# Editing a minibinder against a Streptomyces STAS domain

The target is a STAS domain-containing protein from Streptomyces.

Target sequence: MTVDPHHPSRSAPVTIAEADERHAVLAFAGDLDAPALGVLEELLLDPRLRRPGAWTLDMGDLTHIDLACAYALLRAVTRAPEPAVLTVRGARPAVHRTLRHAGLDTVATFVA

Starting binder: MEEKIKEIIKELIELAKKYEDKDKAWEKMNAAFIEFIKENPLSLEQEYEILNVMAEIHKILEQ

The predicted pose of the binder on its target:
Amino acid sequence: MTVDPHHPSRSAPVTIAEADERHAVLAFAGDLDAPALGVLEELLLDPRLRRPGAWTLDMGDLTHIDLACAYALLRAVTRAPEPAVLTVRGARPAVHRTLRHAGLDTVATFVA
Amino acid sequence: MEEKIKEIIKELIELAKKYEDKDKAWEKMNAAFIEFIKENPLSLEQEYEILNVMAEIHKILEQ
């Protein structure tokens, strides 16, 4: 949610913007490349993501995503105790293509 | 297990070269990877060893 530009942490490229019992919003910004994979994996294990049956991935500010990070998203969604309904919002064409190559288009709805 | 990981990596590289249509290549590579992990229990570290190679291939092909 709040991004402090003075504190560029490993969690800055992805954050849990909202999470309640039914819905979570993950906000993505900048580059989600191979160095970010560990931070992403730790965020995806956050207990707040275990309860919602629907996730929105807000990718409007995401410029690039590495294929390994895209697979991490796919595994997190498909391994939840309840299958999450996944919506990807705002993915620019290059990001959308990488997500499709990782197979996310089989489980996600892409919206503008 | 190390030998099997080397073998799937070689197969993925060959699949990447086989198809001119990049979307088709990735469809085939995804299928091969999914089948491999279903048949071979891997640690998370071993799984990412393969995925990081796929990600490097992806960067090369998407240039």

All structures and outcomes here come from computed predictions, not from measurements.

## p.Glu47Arg + p.Leu51Tyr

Are these edits likely to reinforce the interaction with the target? No, they likely undermine it severely, and the starting design stays as the parent, the best design so far.

In the parent's third helix, Glu47 forms a salt bridge with target Arg75, and Leu51 rests against target Tyr71. The mutant has no reliable placement. Arg47 may repel its former partner, and Tyr51 may be too bulky.

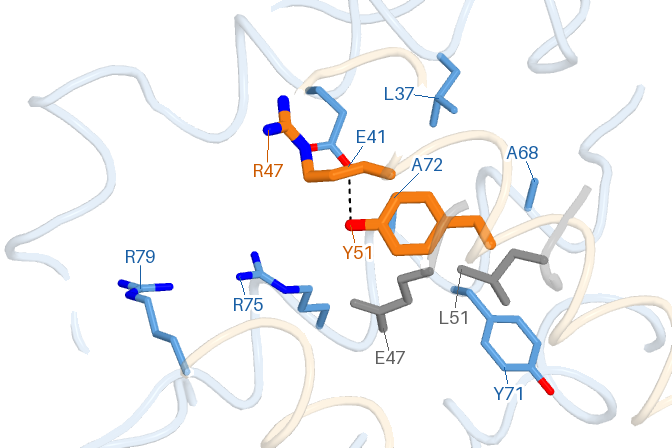
Close-up of p.Glu47Arg + p.Leu51Tyr with target Tyr71 and Arg75, showing old side chains in gray, new ones in orange and target residues in blue. Throughout, dashed lines are the polar contacts of just the one model drawn; a bond that most other predictions lack is treated as absent in the text.

## p.Asn30Leu + p.Tyr48Arg + p.Glu62Asp

Should this mutant bind worse than the parent? Yes, it is predicted to bind worse.

Binder Asn30, in the second helix, hydrogen-bonds to target Tyr71 and the backbone of His101, which a leucine side chain cannot do. Binder Tyr48 contacts target Leu37, Glu41 and Arg75, while binder Glu62 pairs with target Arg97. With the mutant's position uncertain, no single edit can be blamed.

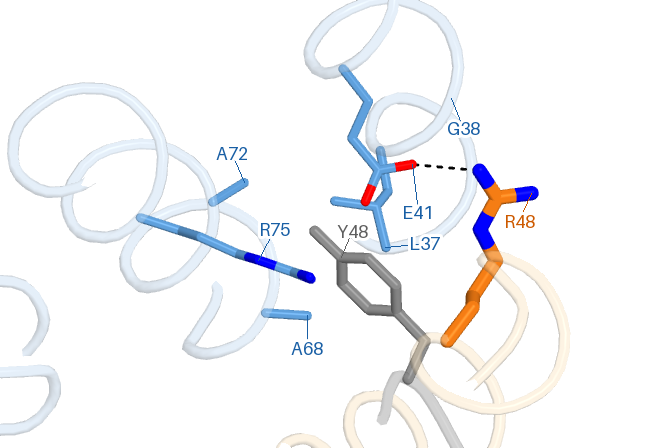
Close-up of p.Tyr48Arg with target Leu37, Glu41 and Arg75.

## p.Lys22Ile + p.Leu51Thr + p.Met54Lys

Does this mutant show enhanced predicted affinity over the parent? No, it is diminished.

Binder Lys22 has no consistent partner, but Leu51 and Met54 both lie against target Tyr71. The mutant does not dock convincingly, perhaps because Lys54 brings a charge to a hydrophobic contact.

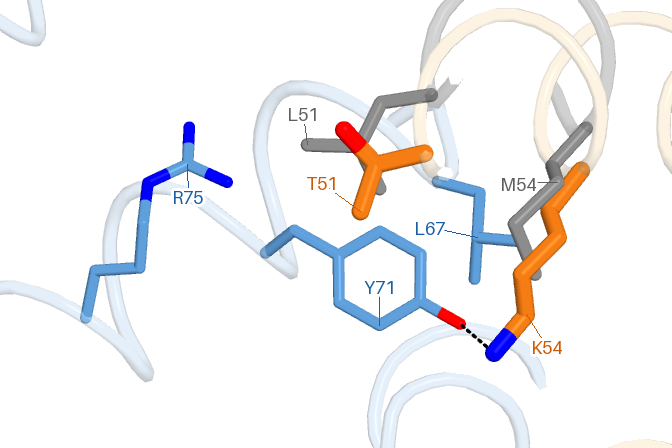
Close-up of p.Leu51Thr + p.Met54Lys with target Leu67, Tyr71 and Arg75.

## p.Leu51Glu + p.Ala55Gly

Is this pair likely to strengthen the interaction? No, it likely weakens it greatly.

Binder Leu51 covers target Tyr71, and binder Ala55 grazes target Asp66, Leu67 and Ala68. No dependable complex emerges for the mutant. Burying glutamate can be costly, and glycine tends to destabilize helices, so either could contribute.

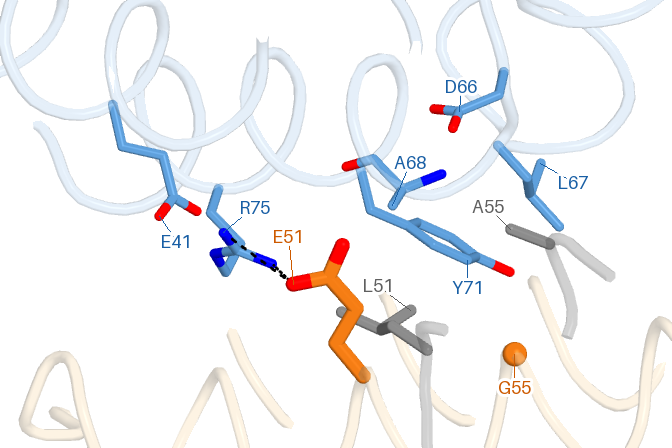
Close-up of p.Leu51Glu + p.Ala55Gly with target Leu67, Ala68 and Tyr71.

## p.Trp26Phe + p.Leu44Phe + p.Lys59Arg

Should we expect weaker binding from this mutant? No, it should bind better, and it becomes the parent.

Binder Phe26 keeps tryptophan's contacts with target Leu67 and His101, and Arg59 keeps lysine's salt bridge to target Asp66. Phe44 reaches target Arg75, where leucine had no steady partner. Binder Ala55 settles against target Ala68, though Glu62 loses its bridge to target Arg97. The added packing may explain the gain, but the edits share the credit.

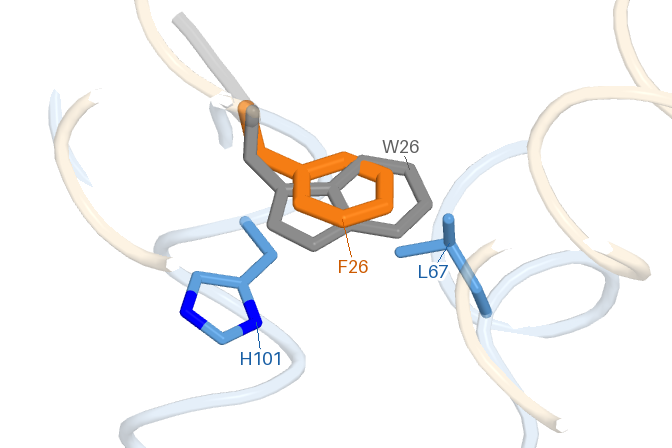
Close-up of p.Trp26Phe with target Leu67 and His101.

## p.Glu47Asp

Is predicted affinity enhanced by this edit? No, it falls sharply.

Binder Glu47 pairs with target Arg75. Aspartate keeps the charge, yet the mutant cannot be placed with confidence. Being one carbon shorter, it may lack the necessary reach, and it also suits a helix less well.

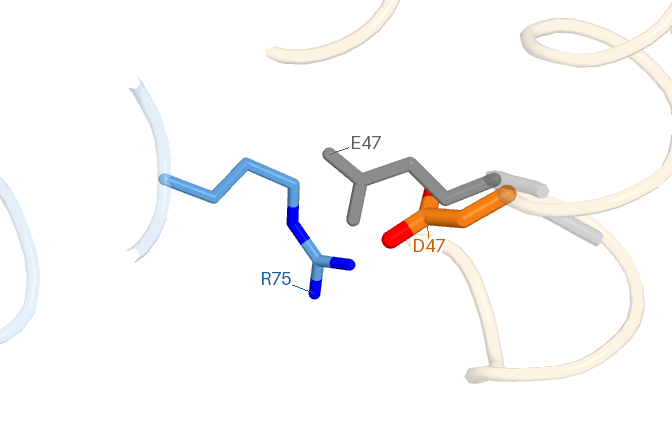
Close-up of p.Glu47Asp laid onto the parent's pose, with target Arg75.

## p.Glu47Ile + p.Tyr48Glu

Are these edits likely to reinforce the interaction? No, they likely undermine it badly.

Binder Ile47 cannot reproduce the salt bridge to target Arg75. Binder Tyr48 hydrogen-bonds to target Glu41, which a glutamate would probably repel. The mutant's pose is unresolved, so both explanations remain tentative.

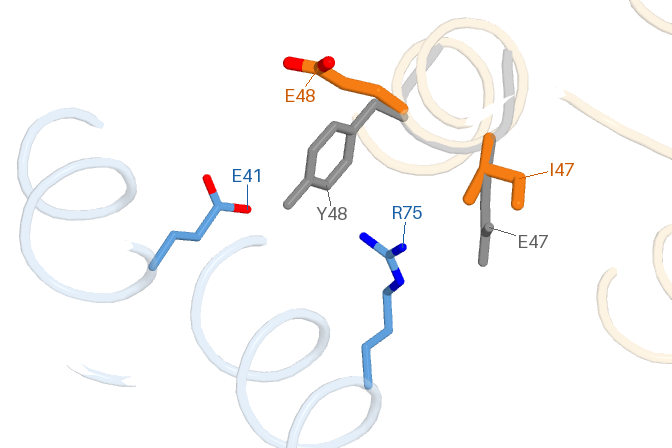
Close-up of p.Glu47Ile + p.Tyr48Glu laid onto the parent's pose, with target Glu41 and Arg75.

## p.Asp23Arg + p.Glu47Trp + p.Ala55Val

Should this mutant bind worse than the parent? No, it should bind about the same, and the parent stays.

Binder Asp23 bridges target Arg97 and Arg100 and hydrogen-bonds to His101, whereas Arg23 puts a like charge near Arg100. Binder Trp47 trades a salt bridge for broad contact with target Glu41, Tyr71, Ala72 and Arg75. Val55 retains target Ala68 but leaves Leu67.

The binder shifts: Phe26 loses its contacts, while Phe33, Ile34 and Lys38 meet target Tyr71, Leu74 and Thr78, respectively. New packing seems to offset the losses.

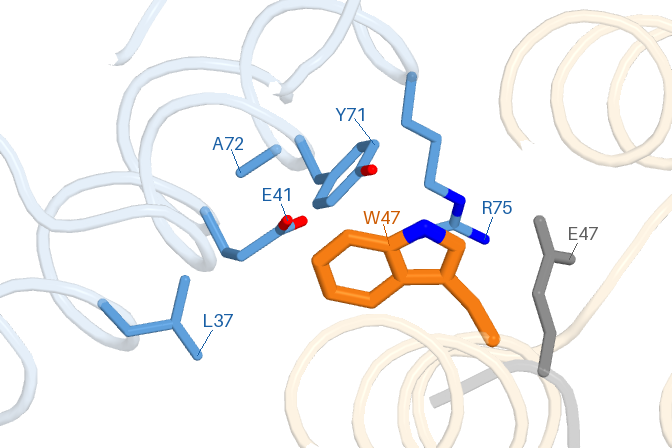
Close-up of p.Glu47Trp with target Glu41, Tyr71, Ala72 and Arg75.

## p.Glu47Asp + p.Met54Asp + p.Glu62Leu

Does this mutant show enhanced computed affinity? No, it is greatly diminished.

No credible arrangement is found, and p.Glu47Asp already does that alone. Binder Asp54 also replaces methionine's hydrophobic contact with target Tyr71 by a charge, while binder Glu62 only skims target His64 and Thr98. The effects of these two edits cannot be separated out.

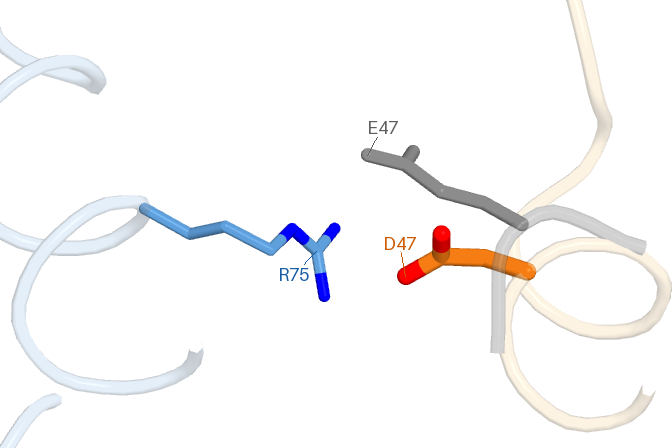
Close-up of p.Glu47Asp laid onto the parent's pose, with target Arg75.

## p.Glu47Arg

Is this edit likely to reinforce the interaction? No, it likely undermines it severely.

Charge reversal at binder position 47 is enough to leave the docking uncertain. Attraction to target Arg75 presumably becomes repulsion.

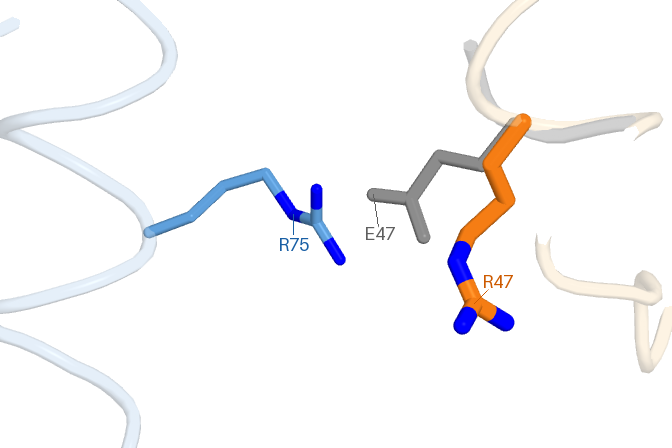
Close-up of p.Glu47Arg laid onto the parent's pose, with target Arg75.

## p.Asp23Gln + p.Leu51Tyr + p.Arg59Leu

Should this mutant bind less well than the parent? Yes, it is predicted to bind far worse.

The edits remove the charges that pair binder Asp23 with target Arg97 and Arg100, and binder Arg59 with target Asp66. Binder Tyr51 may also crowd target Tyr71. Without a trustworthy pose, the main cause is unclear.

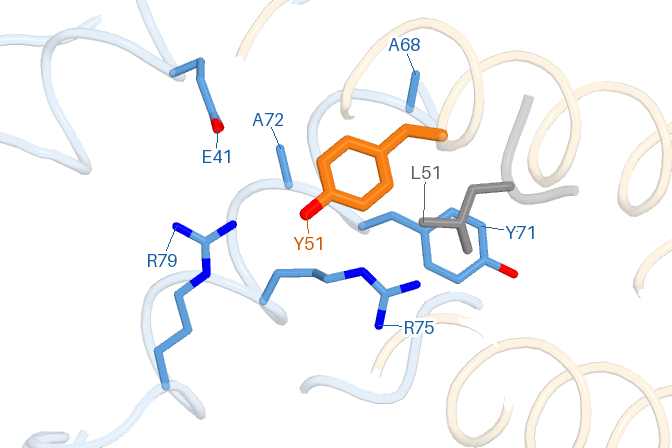
Close-up of p.Leu51Tyr with target Ala68, Tyr71 and Arg75.

## p.Lys22Ile

Is modelled affinity enhanced over the parent? Yes, and this mutant becomes the parent.

In the second helix, binder Lys22 only brushes target Arg97 and His101, whereas Ile22 sits against His101. Hydrophobic contact probably helps, as may removing a positive charge near Arg97. This edit appeared earlier in a losing mutant, so a combination can hide a useful change.

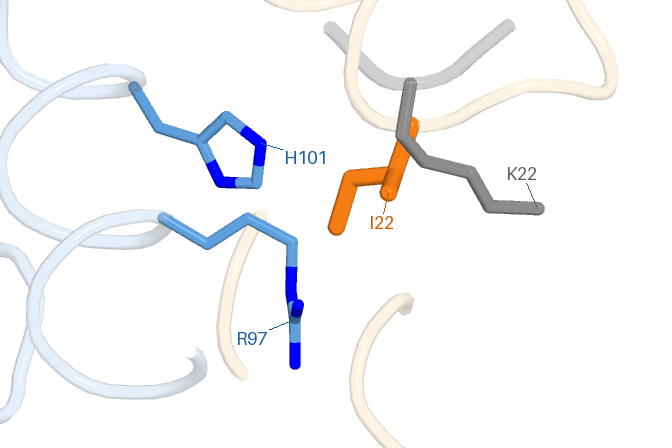
Close-up of p.Lys22Ile with target Arg97 and His101.

## p.His58Gln + p.Arg59Val

Is this pair likely to strengthen the interaction? No, it likely weakens it greatly.

Binder His58 fits against target Leu67, Thr98 and His101, hydrogen-bonding to the last. Glutamine lacks its ring, and binder Val59 cannot pair with target Asp66. Either loss could explain why the mutant finds no well-defined position.

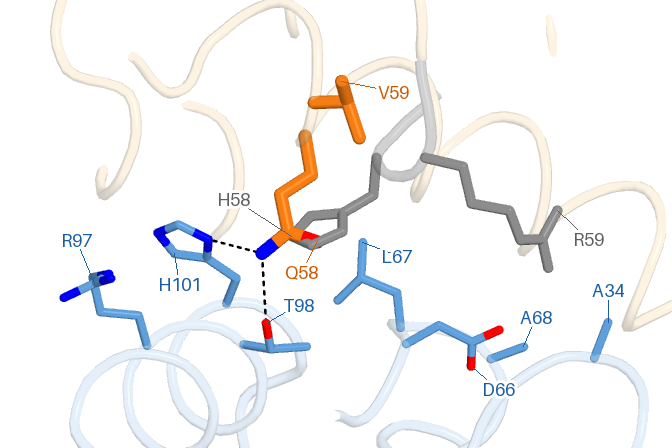
Close-up of p.His58Gln + p.Arg59Val with target Asp66, Leu67, Thr98 and His101.

## p.Tyr48Arg + p.Leu51Thr

Should we expect this mutant to bind worse? No, it should bind far better, and it becomes the parent.

Binder Arg48 replaces tyrosine's hydrogen bond to target Glu41 with a salt bridge, despite lying near the like-charged Arg75. Thr51 keeps leucine's contact with target Tyr71 and adds a hydrogen bond to Arg75. Binder Glu47 switches its salt bridge from target Arg75 to Arg79, which binder Phe44 now also touches. Binder His58 leaves target Thr98.

This reorganized polar network plausibly drives the gain. Both edits appeared separately in losing mutants, and neither is tested alone.

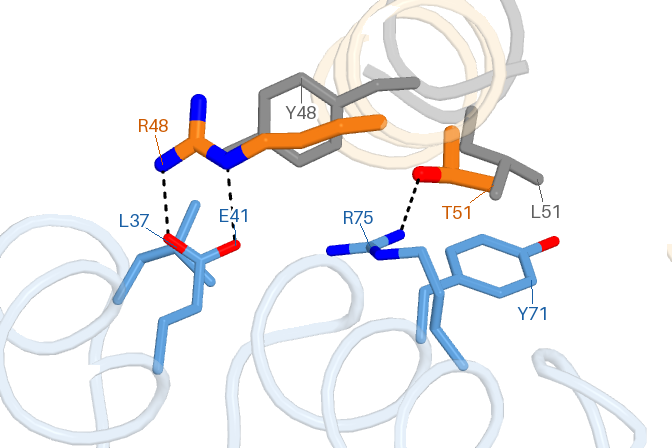
Close-up of p.Tyr48Arg + p.Leu51Thr with target Glu41, Tyr71 and Arg75.

## p.Leu42Arg + p.Glu47Gln

Does this mutant show enhanced predicted affinity? No, it is much diminished.

Binder Leu42, in a loop, hydrogen-bonds through its backbone to target Arg79. Arg42 instead lies along that residue and bonds to its backbone. Binder Gln47 hydrogen-bonds to target Arg75 but gives up the bridge to Arg79. The binder shifts, separating Ile22 from target His101 and Asp23 from target Arg100 and His101. New hydrophobic contacts with target Tyr71 and Ala102 apparently fail to compensate.

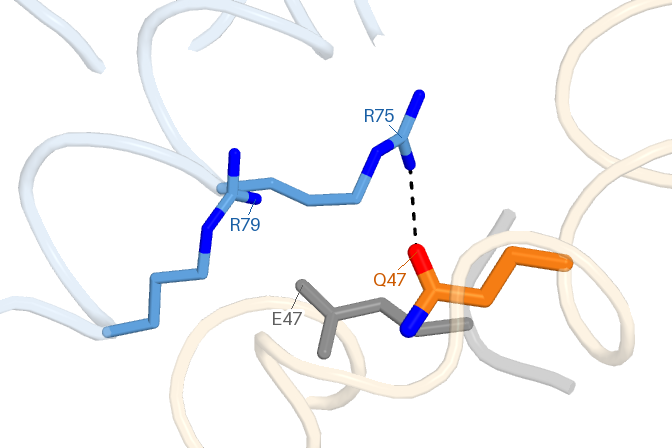
Close-up of p.Glu47Gln with target Arg75 and Arg79.

## p.Leu42Phe + p.Asn52Tyr

Are these edits likely to reinforce the interaction? No, they likely undermine it substantially.

Binder Phe42 loses the backbone hydrogen bond to target Arg79 and only grazes it. Binder Asn52 lightly touches target Leu37 and Ala68, but Tyr52 finds no steady partner. Binder Glu47 also stops leaning on target Arg75. These modest changes do not fully explain so large a drop.

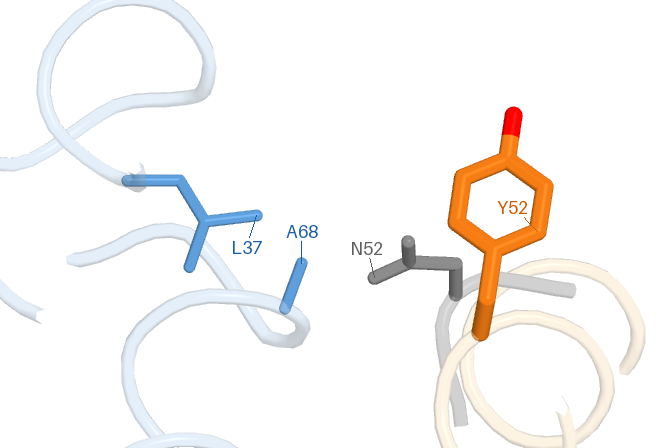
Close-up of p.Asn52Tyr with target Leu37 and Ala68.

## What this target wants from a binder

The best design carries p.Lys22Ile + p.Trp26Phe + p.Leu44Phe + p.Tyr48Arg + p.Leu51Thr + p.Lys59Arg and is predicted to bind far better than the start.

Final binder: MEEKIKEIIKELIELAKKYEDIDKAFEKMNAAFIEFIKENPLSFEQEREITNVMAEIHRILEQ

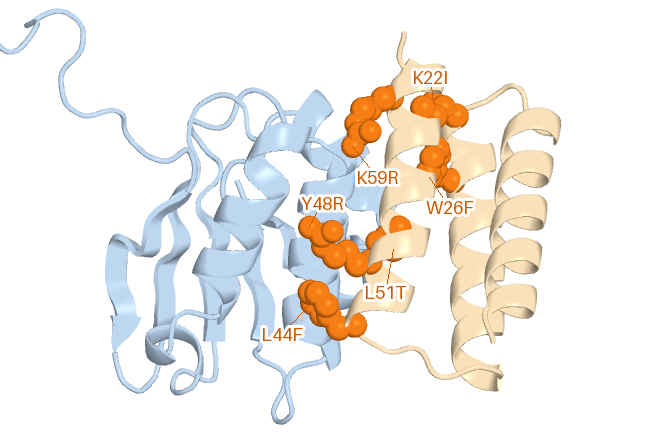
The final complex, with the target pale blue, the binder pale orange and side chains that differ from the start as orange spheres.

The predictions favor hydrophobic and ring-bearing side chains around target Leu67 and His101, supplied by binder Ile22, Phe26 and His58, with a small Ala55 nearby. Target Tyr71 is served by binder Met54, Thr51 and a hydrogen bond from Asn30.

They also favor matched charges: binder Asp23 for target Arg97 and Arg100, Arg59 for target Asp66, and Arg48, alongside Thr51, for target Glu41. Near target Arg75 and Arg79, they favor binder Phe44, the Leu42 loop and a full-length glutamate at 47.

The clearest things to avoid are aspartate or arginine at binder position 47, where tryptophan is tolerated only in a shifted pose with other edits. Less certainly, since the evidence comes from combinations, the predictions disfavor charge at 54, tyrosine or glutamate at 51, bulkier residues at 42 and uncharged ones at 59.